The target was an HTH cro/C1-type domain-containing protein from Desulfuromonas: MSTITGEDRMSHGNNQKTPLQKLLSLRDLSVSQIANATGLGYHAIQKTIKQQRCRPETRQAIAQFLGLPYDHLWGDCANEHLNRLIRQEIEKHTACHQQSLRAAYLPEDN

The starting binder was a nanobody, numbered here sequentially rather than by an antibody scheme: QVQLQESGGGLVQAGGSLRLSCAASGITFNMYIMAWYRQTPGKQRERIAIIFSTGYTSYVDSVKGRFTISRDDAKNTMYLQMNSLIPEDTAVYYCNLNGYVGGRYNEFWGRGTQVTVSS

Co-folded model of the target and the binder:
Amino acid sequence: MSTITGEDRMSHGNNQKTPLQKLLSLRDLSVSQIANATGLGYHAIQKTIKQQRCRPETRQAIAQFLGLPYDHLWGDCANEHLNRLIRQEIEKHTACHQQSLRAAYLPEDN
Amino acid sequence: QVQLQESGGGLVQAGGSLRLSCAASGITFNMYIMAWYRQTPGKQRERIAIIFSTGYTSYVDSVKGRFTISRDDAKNTMYLQMNSLIPEDTAVYYCNLNGYVGGRYNEFWGRGTQVTVSS
Repeated sequence: MSTITGEDRMSHGNNQKTPLQKLLSLRDLSVSQIANATGLGYHAIQKTIKQQRCRPETRQAIAQFLGLPYDHLWGDCANEHLNRLIRQEIEKHTACHQQSLRAAYLPEDN
Repeated sequence: QVQLQESGGGLVQAGGSLRLSCAASGITFNMYIMAWYRQTPGKQRERIAIIFSTGYTSYVDSVKGRFTISRDDAKNTMYLQMNSLIPEDTAVYYCNLNGYVGGRYNEFWGRGTQVTVSS
């Protein structure tokens, strides 16, 4: 008895974060924080971020929380826009790490 | 540096109206989600109205149809028009700004203004 199609099998077991989930992690933003800020339910936010729900109101609220255009999160080229922002966040973390290394060195020179 | 200042609270009879104001200084608040909260002693602070940076609004059921949140970008001010007030609306009202702005999450609170509705 097989209840799984090839499409189901390809999507089954996919535990990788979406680009939006990666961006949120890099910005240290949580589902709870977004739910709190927008006044929407935790599950509604979570399912929308995971693209398991597509309610426009919830999508709009997340976009407004992030200060991003709706289409940059949910449109045809969203992955491109999100991957650009992910690269920018990685660049910021790298620069911050270099400053932290310099700060640690400076205390030695006191 | 960032200051949120509520005004317009006070004592009012049931059925009356008040307009609360929240003025911001030290930031341009047009990029933030803005909200009104209220709190009675011994209870959790409740968000009652929210306005998004695009102007979209949402309300909790207990105030829907009676309260209206709005903003005036020219004055850097948010408002809460409260109509048909009932004693259950008695609380300290706080304004709140939040959002991911300037590369980090920010949240600011006002000091609160007392609203008392007598029966």

The site was mostly helical, with nonpolar target residues such as L29, A37, A61 and F65 among polar ones such as T38, Q60 and Q64. The binder met it with I33 from CDR1, I50 and F52 from CDR2, and N98, Y100 and Y105 from CDR3, while framework R47 hydrogen-bonded to the backbone of target N36.

Every structure and binding outcome here was computed, not measured. Each variant was made from the best design so far, called the parent, and compared with it.

## Variant 1: F52→Y/Y105→Q

These swaps changed binder F52, which lay against target T38, A61 and Q64, and binder Y105, which rested on target L29 and F65. Predicted binding was reduced, and the nanobody could not be placed reliably. The added hydroxyl at 52 or the lost ring at 105 may have been responsible, but the pair could not be separated.

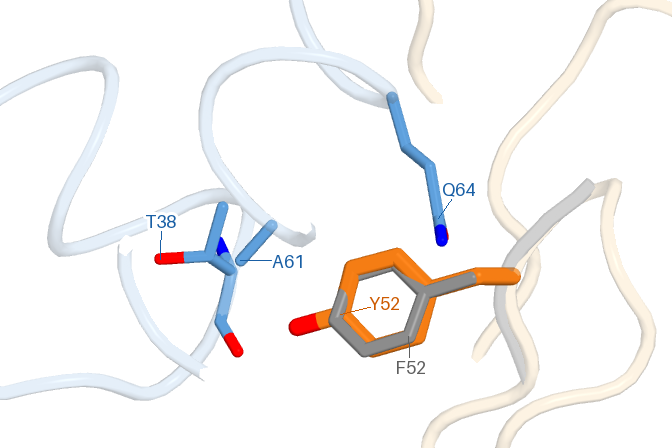
The F52→Y swap, overlaid on the parent's pose, with the old side chain in gray, the new one in orange and target T38, A61 and Q64 in blue. In every panel, a dashed line is a polar contact in that particular model; the text counts only contacts that most of the models share.

## Variant 2: Y100→D

In CDR3, Y100 touched target R27 and L29, hydrogen-bonded to E89 and shared a backbone-to-backbone hydrogen bond with F65. Aspartate brought a predicted loss, with no dependable pose. A short acid probably could not cover the surface that the ring had, and target E89 may have repelled it.

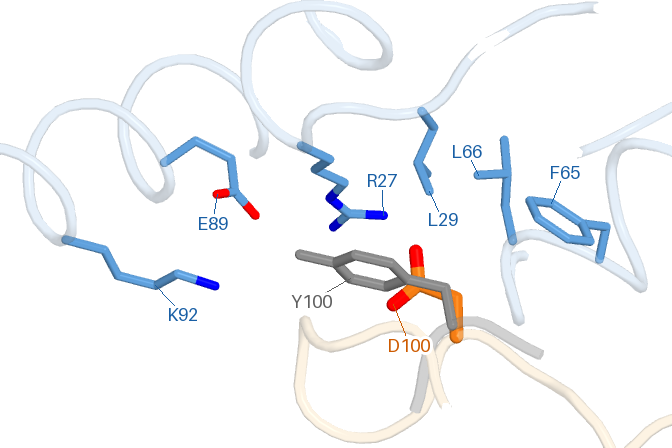
Y100→D on the parent's pose, near target R27, L29, F65 and E89.

## Variant 3: M31→Q

Binder M31, in CDR1, had no consistent contact with the target. With glutamine there, predicted binding improved, and this variant became the parent. Q31 only grazed target Q64, while binder N98 gained a hydrogen bond to the backbone of target A37. A polar side chain may have suited this peripheral position, though so little direct contact hardly explained the gain.

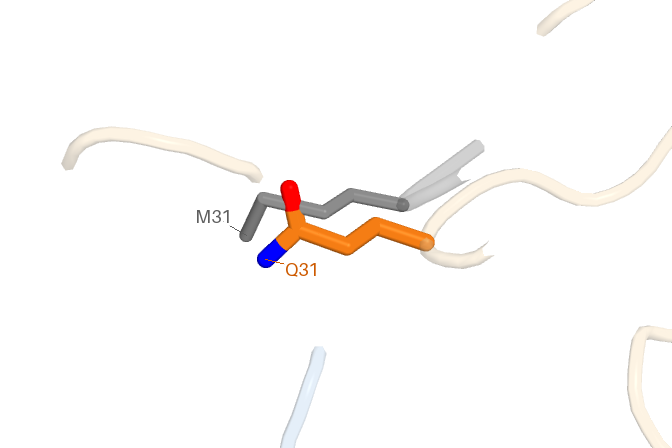
M31→Q, with no target residue near enough to be drawn.

## Variant 4: N98→Y

This swap put tyrosine in place of CDR3's N98, which sat against target A37 and bonded to its backbone. The predicted loss was large, and no trustworthy pose emerged. The ring was probably too bulky for a spot so close to the target helix.

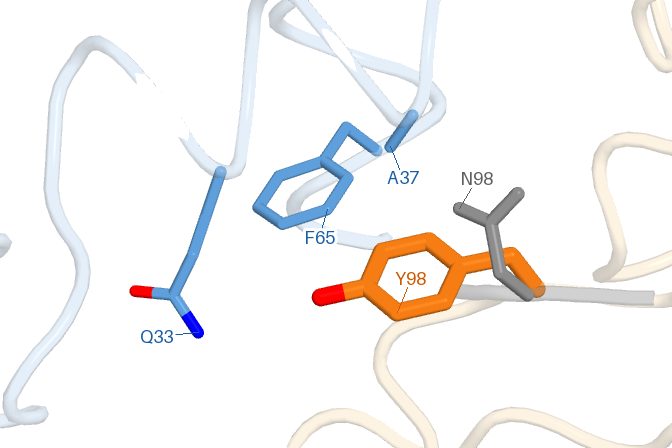
N98→Y superimposed on the parent's pose, beside target Q33, A37 and F65.

## Variant 5: Y100→D

The aspartate swap recurred, now in the parent carrying Q31, where Y100 contacted target R27, L29 and L66 and kept its backbone bond with F65. Predicted binding was sharply reduced, and the placement was uncertain. Aspartate has the same backbone groups as tyrosine, so the likely problem was trading a broad ring for a small charge.

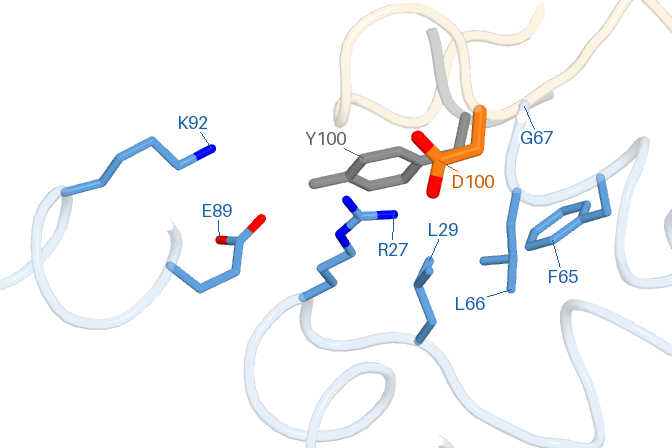
Y100→D laid onto the parent's pose, among target R27, L29, F65 and L66.

## Variant 6: I33→W

Binder I33, in CDR1, nestled against target Q64 and F65. Tryptophan caused a large predicted loss and left no reliable contacts to inspect. Both side chains are hydrophobic, which suggested that the trouble lay in the size and shape of the indole.

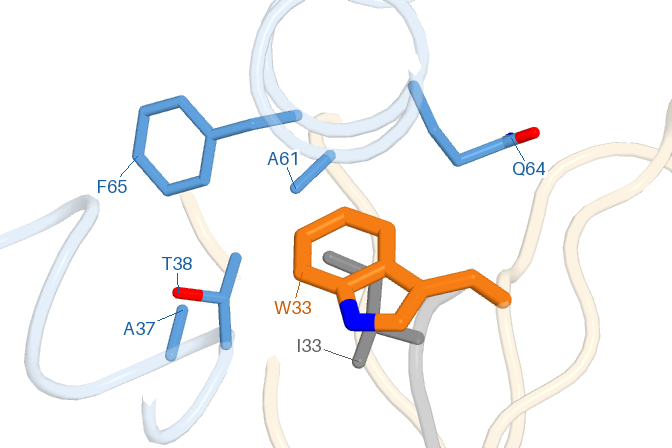
I33→W with target A37, T38, Q64 and F65.

## Variant 7: F52→S

Serine replaced the CDR2 phenylalanine that covered target T38, A61 and Q64. Predicted binding fell steeply, without a settled pose. A small polar side chain presumably could not bury the methyl groups of target T38 and A61.

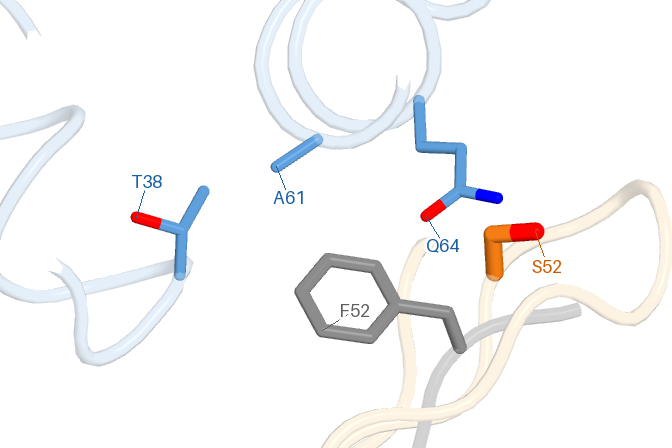
F52→S facing target T38, A61 and Q64.

## Variant 8: F52→M

The same ring, over target T38, A61 and Q64, was next swapped for methionine. Predicted binding was essentially unchanged, and the parent kept F52. M52 reached all three target residues; elsewhere, binder I33 picked up target A37, and binder N98 lost its hydrogen bond. Aromaticity thus seemed dispensable here if a sizeable nonpolar side chain could fit the same patch.

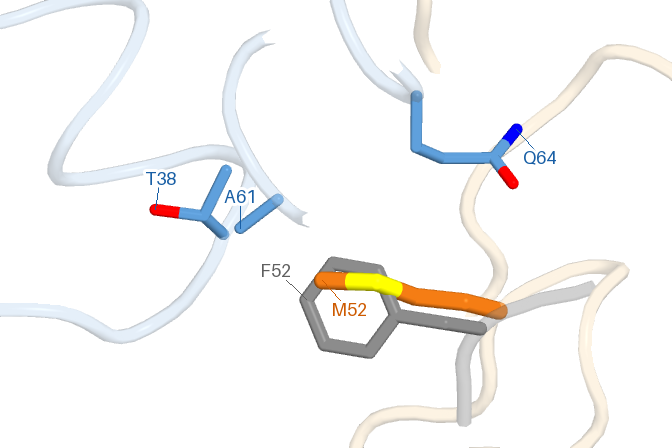
F52→M alongside target T38, A61 and Q64.

## Variant 9: Y32→S/F52→L

Binder Y32, in CDR1, hydrogen-bonded through its backbone to target Q64, while binder F52 lay on T38, A61 and Q64. Swapping both gave a large predicted loss and an unresolved pose. Branched leucine may have fitted less well than flexible methionine, or the Y32 ring may have supported its loop. Neither swap was tested alone.

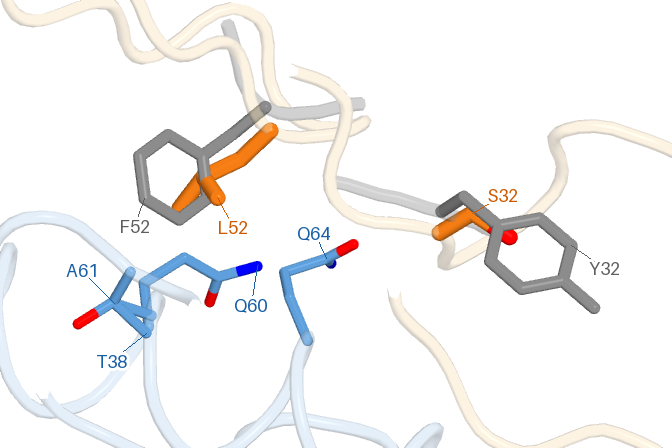
Y32→S/F52→L near target T38, Q60, A61 and Q64.

## Variant 10: Y105→R

In this parent, Y105 of CDR3 leaned on target F65. Arginine reduced predicted binding. Yet R105 touched target L29, Q33 and F65, and binder Y100 gained packing against F65, although binder N98 lost its hydrogen bond. Holding a charge against nonpolar surface may have cost more than the wider contact returned.

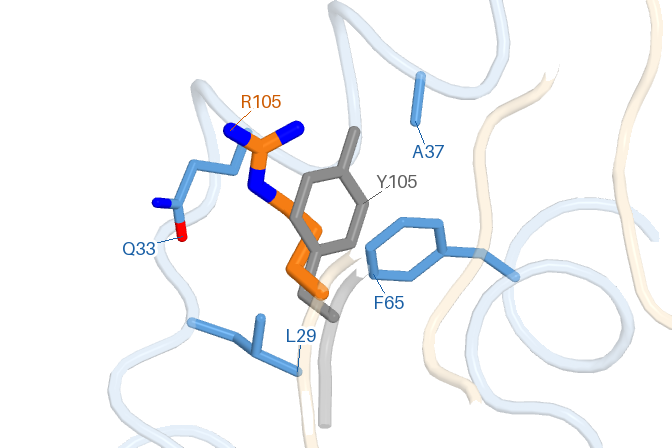
Y105→R with target L29, Q33, A37 and F65.

## Variant 11: T54→G/G103→K

T54, in CDR2, contacted target Q60, and G103, in CDR3, just brushed target K92. Together these swaps greatly reduced predicted binding, and the complex could not be modelled with confidence. Glycine may have loosened CDR2, or lysine may have been repelled by target K92; their shares remained unknown.

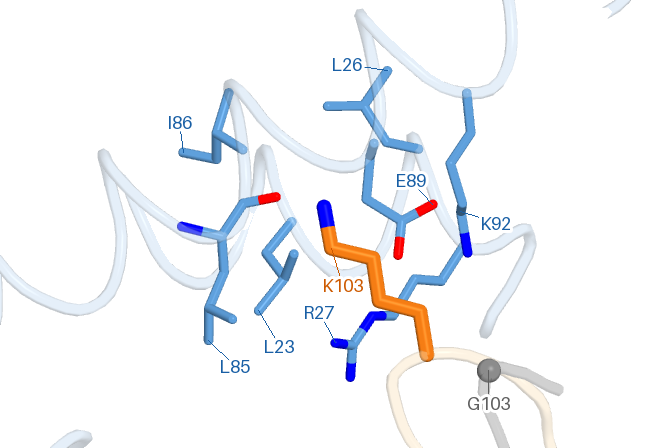
G103→K overlaid on the parent's pose, near target R27, E89 and K92.

## Variant 12: F52→K

Lysine took the place of binder F52 over target T38, A61 and Q64. A large predicted loss followed, with no convincing placement. Lysine is long and flexible like the tolerated methionine, so its charged tip was the likely liability on this patch.

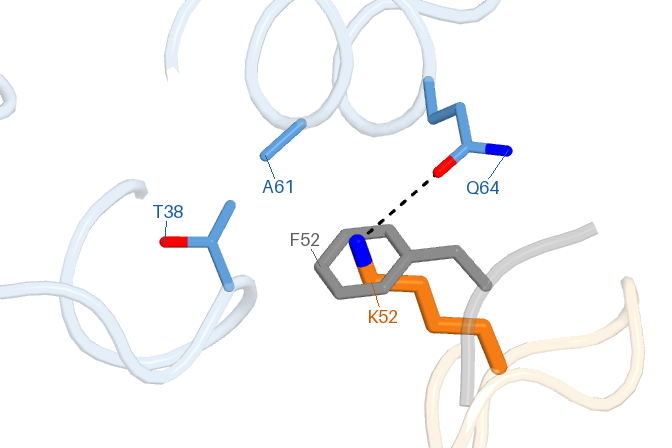
F52→K next to target T38, A61 and Q64.

## Variant 13: T54→F

Binder T54, resting against target Q60, became phenylalanine. The predicted gain was large, and F54 joined Q31 in the new parent. The ring kept the Q60 contact and extended to target A61. In addition, binder Y56 now met target E57, and binder I33 met target T38. The broader side chain probably covered more of the helix and helped its neighbors settle.

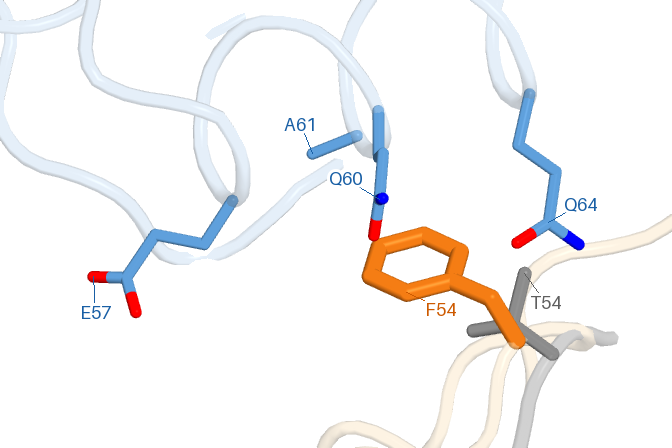
T54→F with target E57, Q60, A61 and Q64.

## Variant 14: I33→L

Binder I33, now touching target T38, Q64 and F65, was swapped for its isomer leucine. The result was a predicted loss. L33 retained those contacts and added target A37, but binder N98 lost both its packing and its hydrogen bond there. Moving the branch point may have nudged N98 aside, suggesting that shape mattered even at constant size.

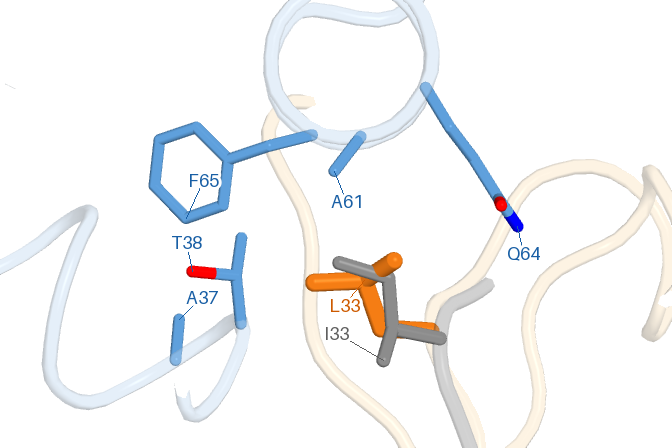
I33→L among target A37, T38, Q64 and F65.

## Variant 15: F29→L/Y105→H

Binder F29, in CDR1, made no lasting target contact, whereas binder Y105 lay on target F65. Predicted binding improved, and both swaps passed into the parent. The new leucine likewise had no steady contact, but H105 touched target L29, Q33 and F65. Binder Y100 added packing against F65, and binder N98 gave up its hydrogen bond.

Arginine at 105 had produced the same contact changes with a predicted loss, so contacts alone did not explain this gain. A compact, mostly neutral histidine may have suited the patch, or the leucine may have adjusted CDR1; neither could be credited alone.

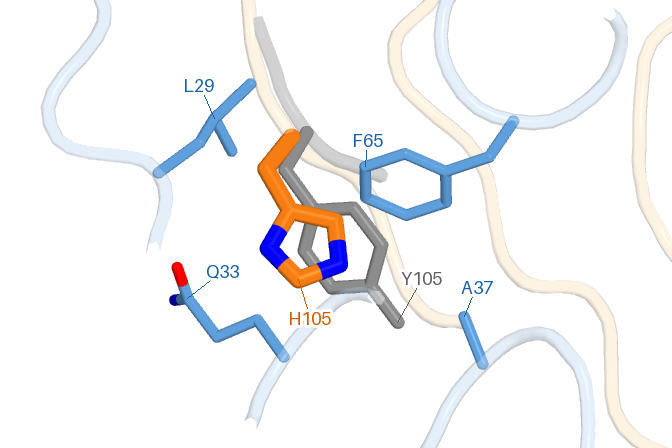
Y105→H beside target L29, Q33, A37 and F65.

## Variant 16: N98→R

Binder N98 still sat against target A37, now without the hydrogen bond. With arginine, predicted binding was heavily reduced and the pose became unreliable. As with tyrosine, the simplest inference was a lack of room.

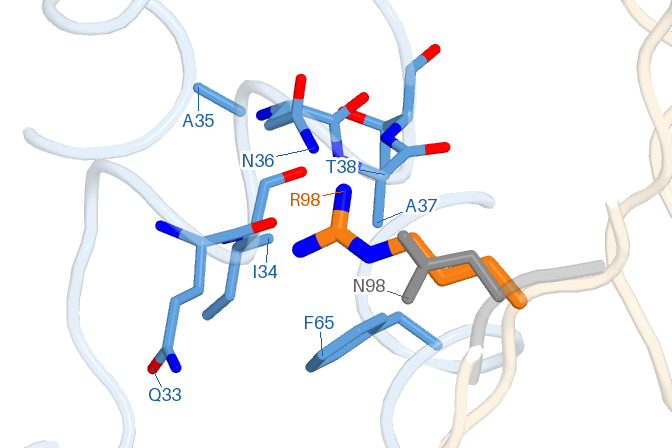
N98→R on the parent's pose, near target Q33, N36, A37 and F65.

## Variant 17: F54→L

Leucine replaced binder F54, which spanned target Q60 and A61. This produced a large predicted loss. L54 held on to Q60 but no longer reached A61, and a new hydrogen bond from binder H105 to target Q33 did not compensate. Like threonine, leucine apparently lacked the ring's reach and flat face.

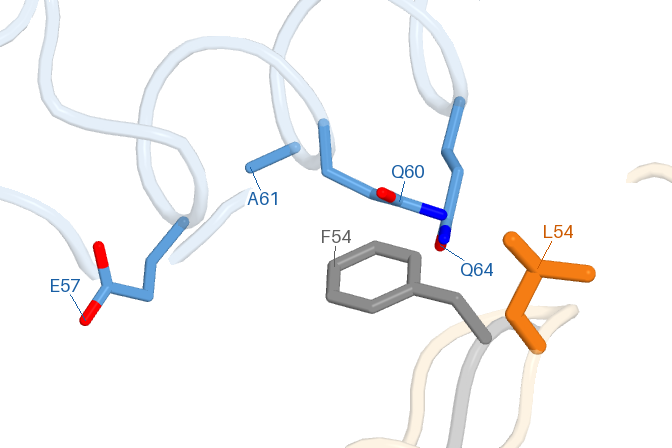
F54→L facing target E57, Q60, A61 and Q64.

## Variant 18: Y32→T/Y100→E

Binder Y32 made its backbone bond to target Q64, while binder Y100 lay among target R27, L29, F65 and L66 and bonded to the F65 backbone. Predicted binding dropped greatly, leaving no credible pose. That agreed with the losses for aspartate at 100, although the swap at 32 could also have contributed.

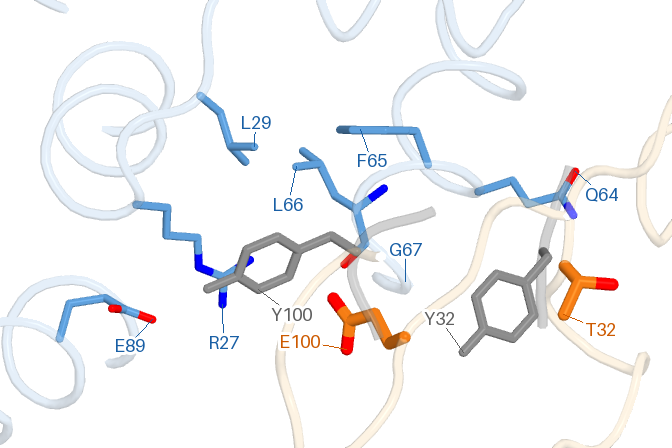
Y32→T/Y100→E superimposed on the parent's pose, with target R27, L29, Q64, F65 and L66.

## The best design and its lessons

The best design overall was variant 15: QVQLQESGGGLVQAGGSLRLSCAASGITLNQYIMAWYRQTPGKQRERIAIIFSFGYTSYVDSVKGRFTISRDDAKNTMYLQMNSLIPEDTAVYYCNLNGYVGGRHNEFWGRGTQVTVSS

It carried F29→L/M31→Q/T54→F/Y105→H. Its predicted binding was greatly improved over the start, and its interface was modelled with confidence.

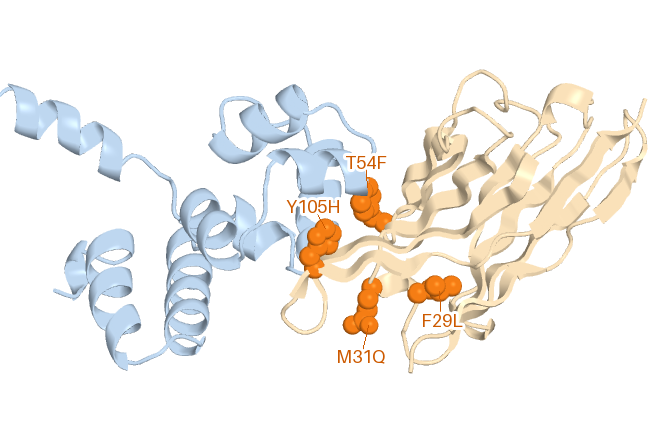
The whole final complex, with the target in pale blue, the binder in pale orange and side chains that differ from the start as orange spheres.

The predictions favored a binder that covered this site with closely fitted, largely uncharged side chains. In CDR2, that meant phenylalanine at 54 over target Q60 and A61, and phenylalanine or methionine at 52 over target T38, A61 and Q64. They preferred isoleucine at binder position 33 and a compact asparagine at 98, beside target A37. Around target L29 and F65, they favored tyrosine at 100 and histidine at 105, the latter tested only together with leucine at binder position 29. At the rim, glutamine was preferred to methionine at 31.

Binder I50 and Y56 added packing against target T38 and E57, and hydrogen bonds linked binder R47 to target N36 and the backbones of binder Y32 and S53 to target Q64. None of these binder residues was varied alone.

The predictions argued against extra bulk at binder positions 33 and 98, leucine at 33 or 54, serine or lysine at 52, an acid at 100 and arginine at 105. They favored side chains whose shape and polarity matched the local surface over ones that merely touched more of it.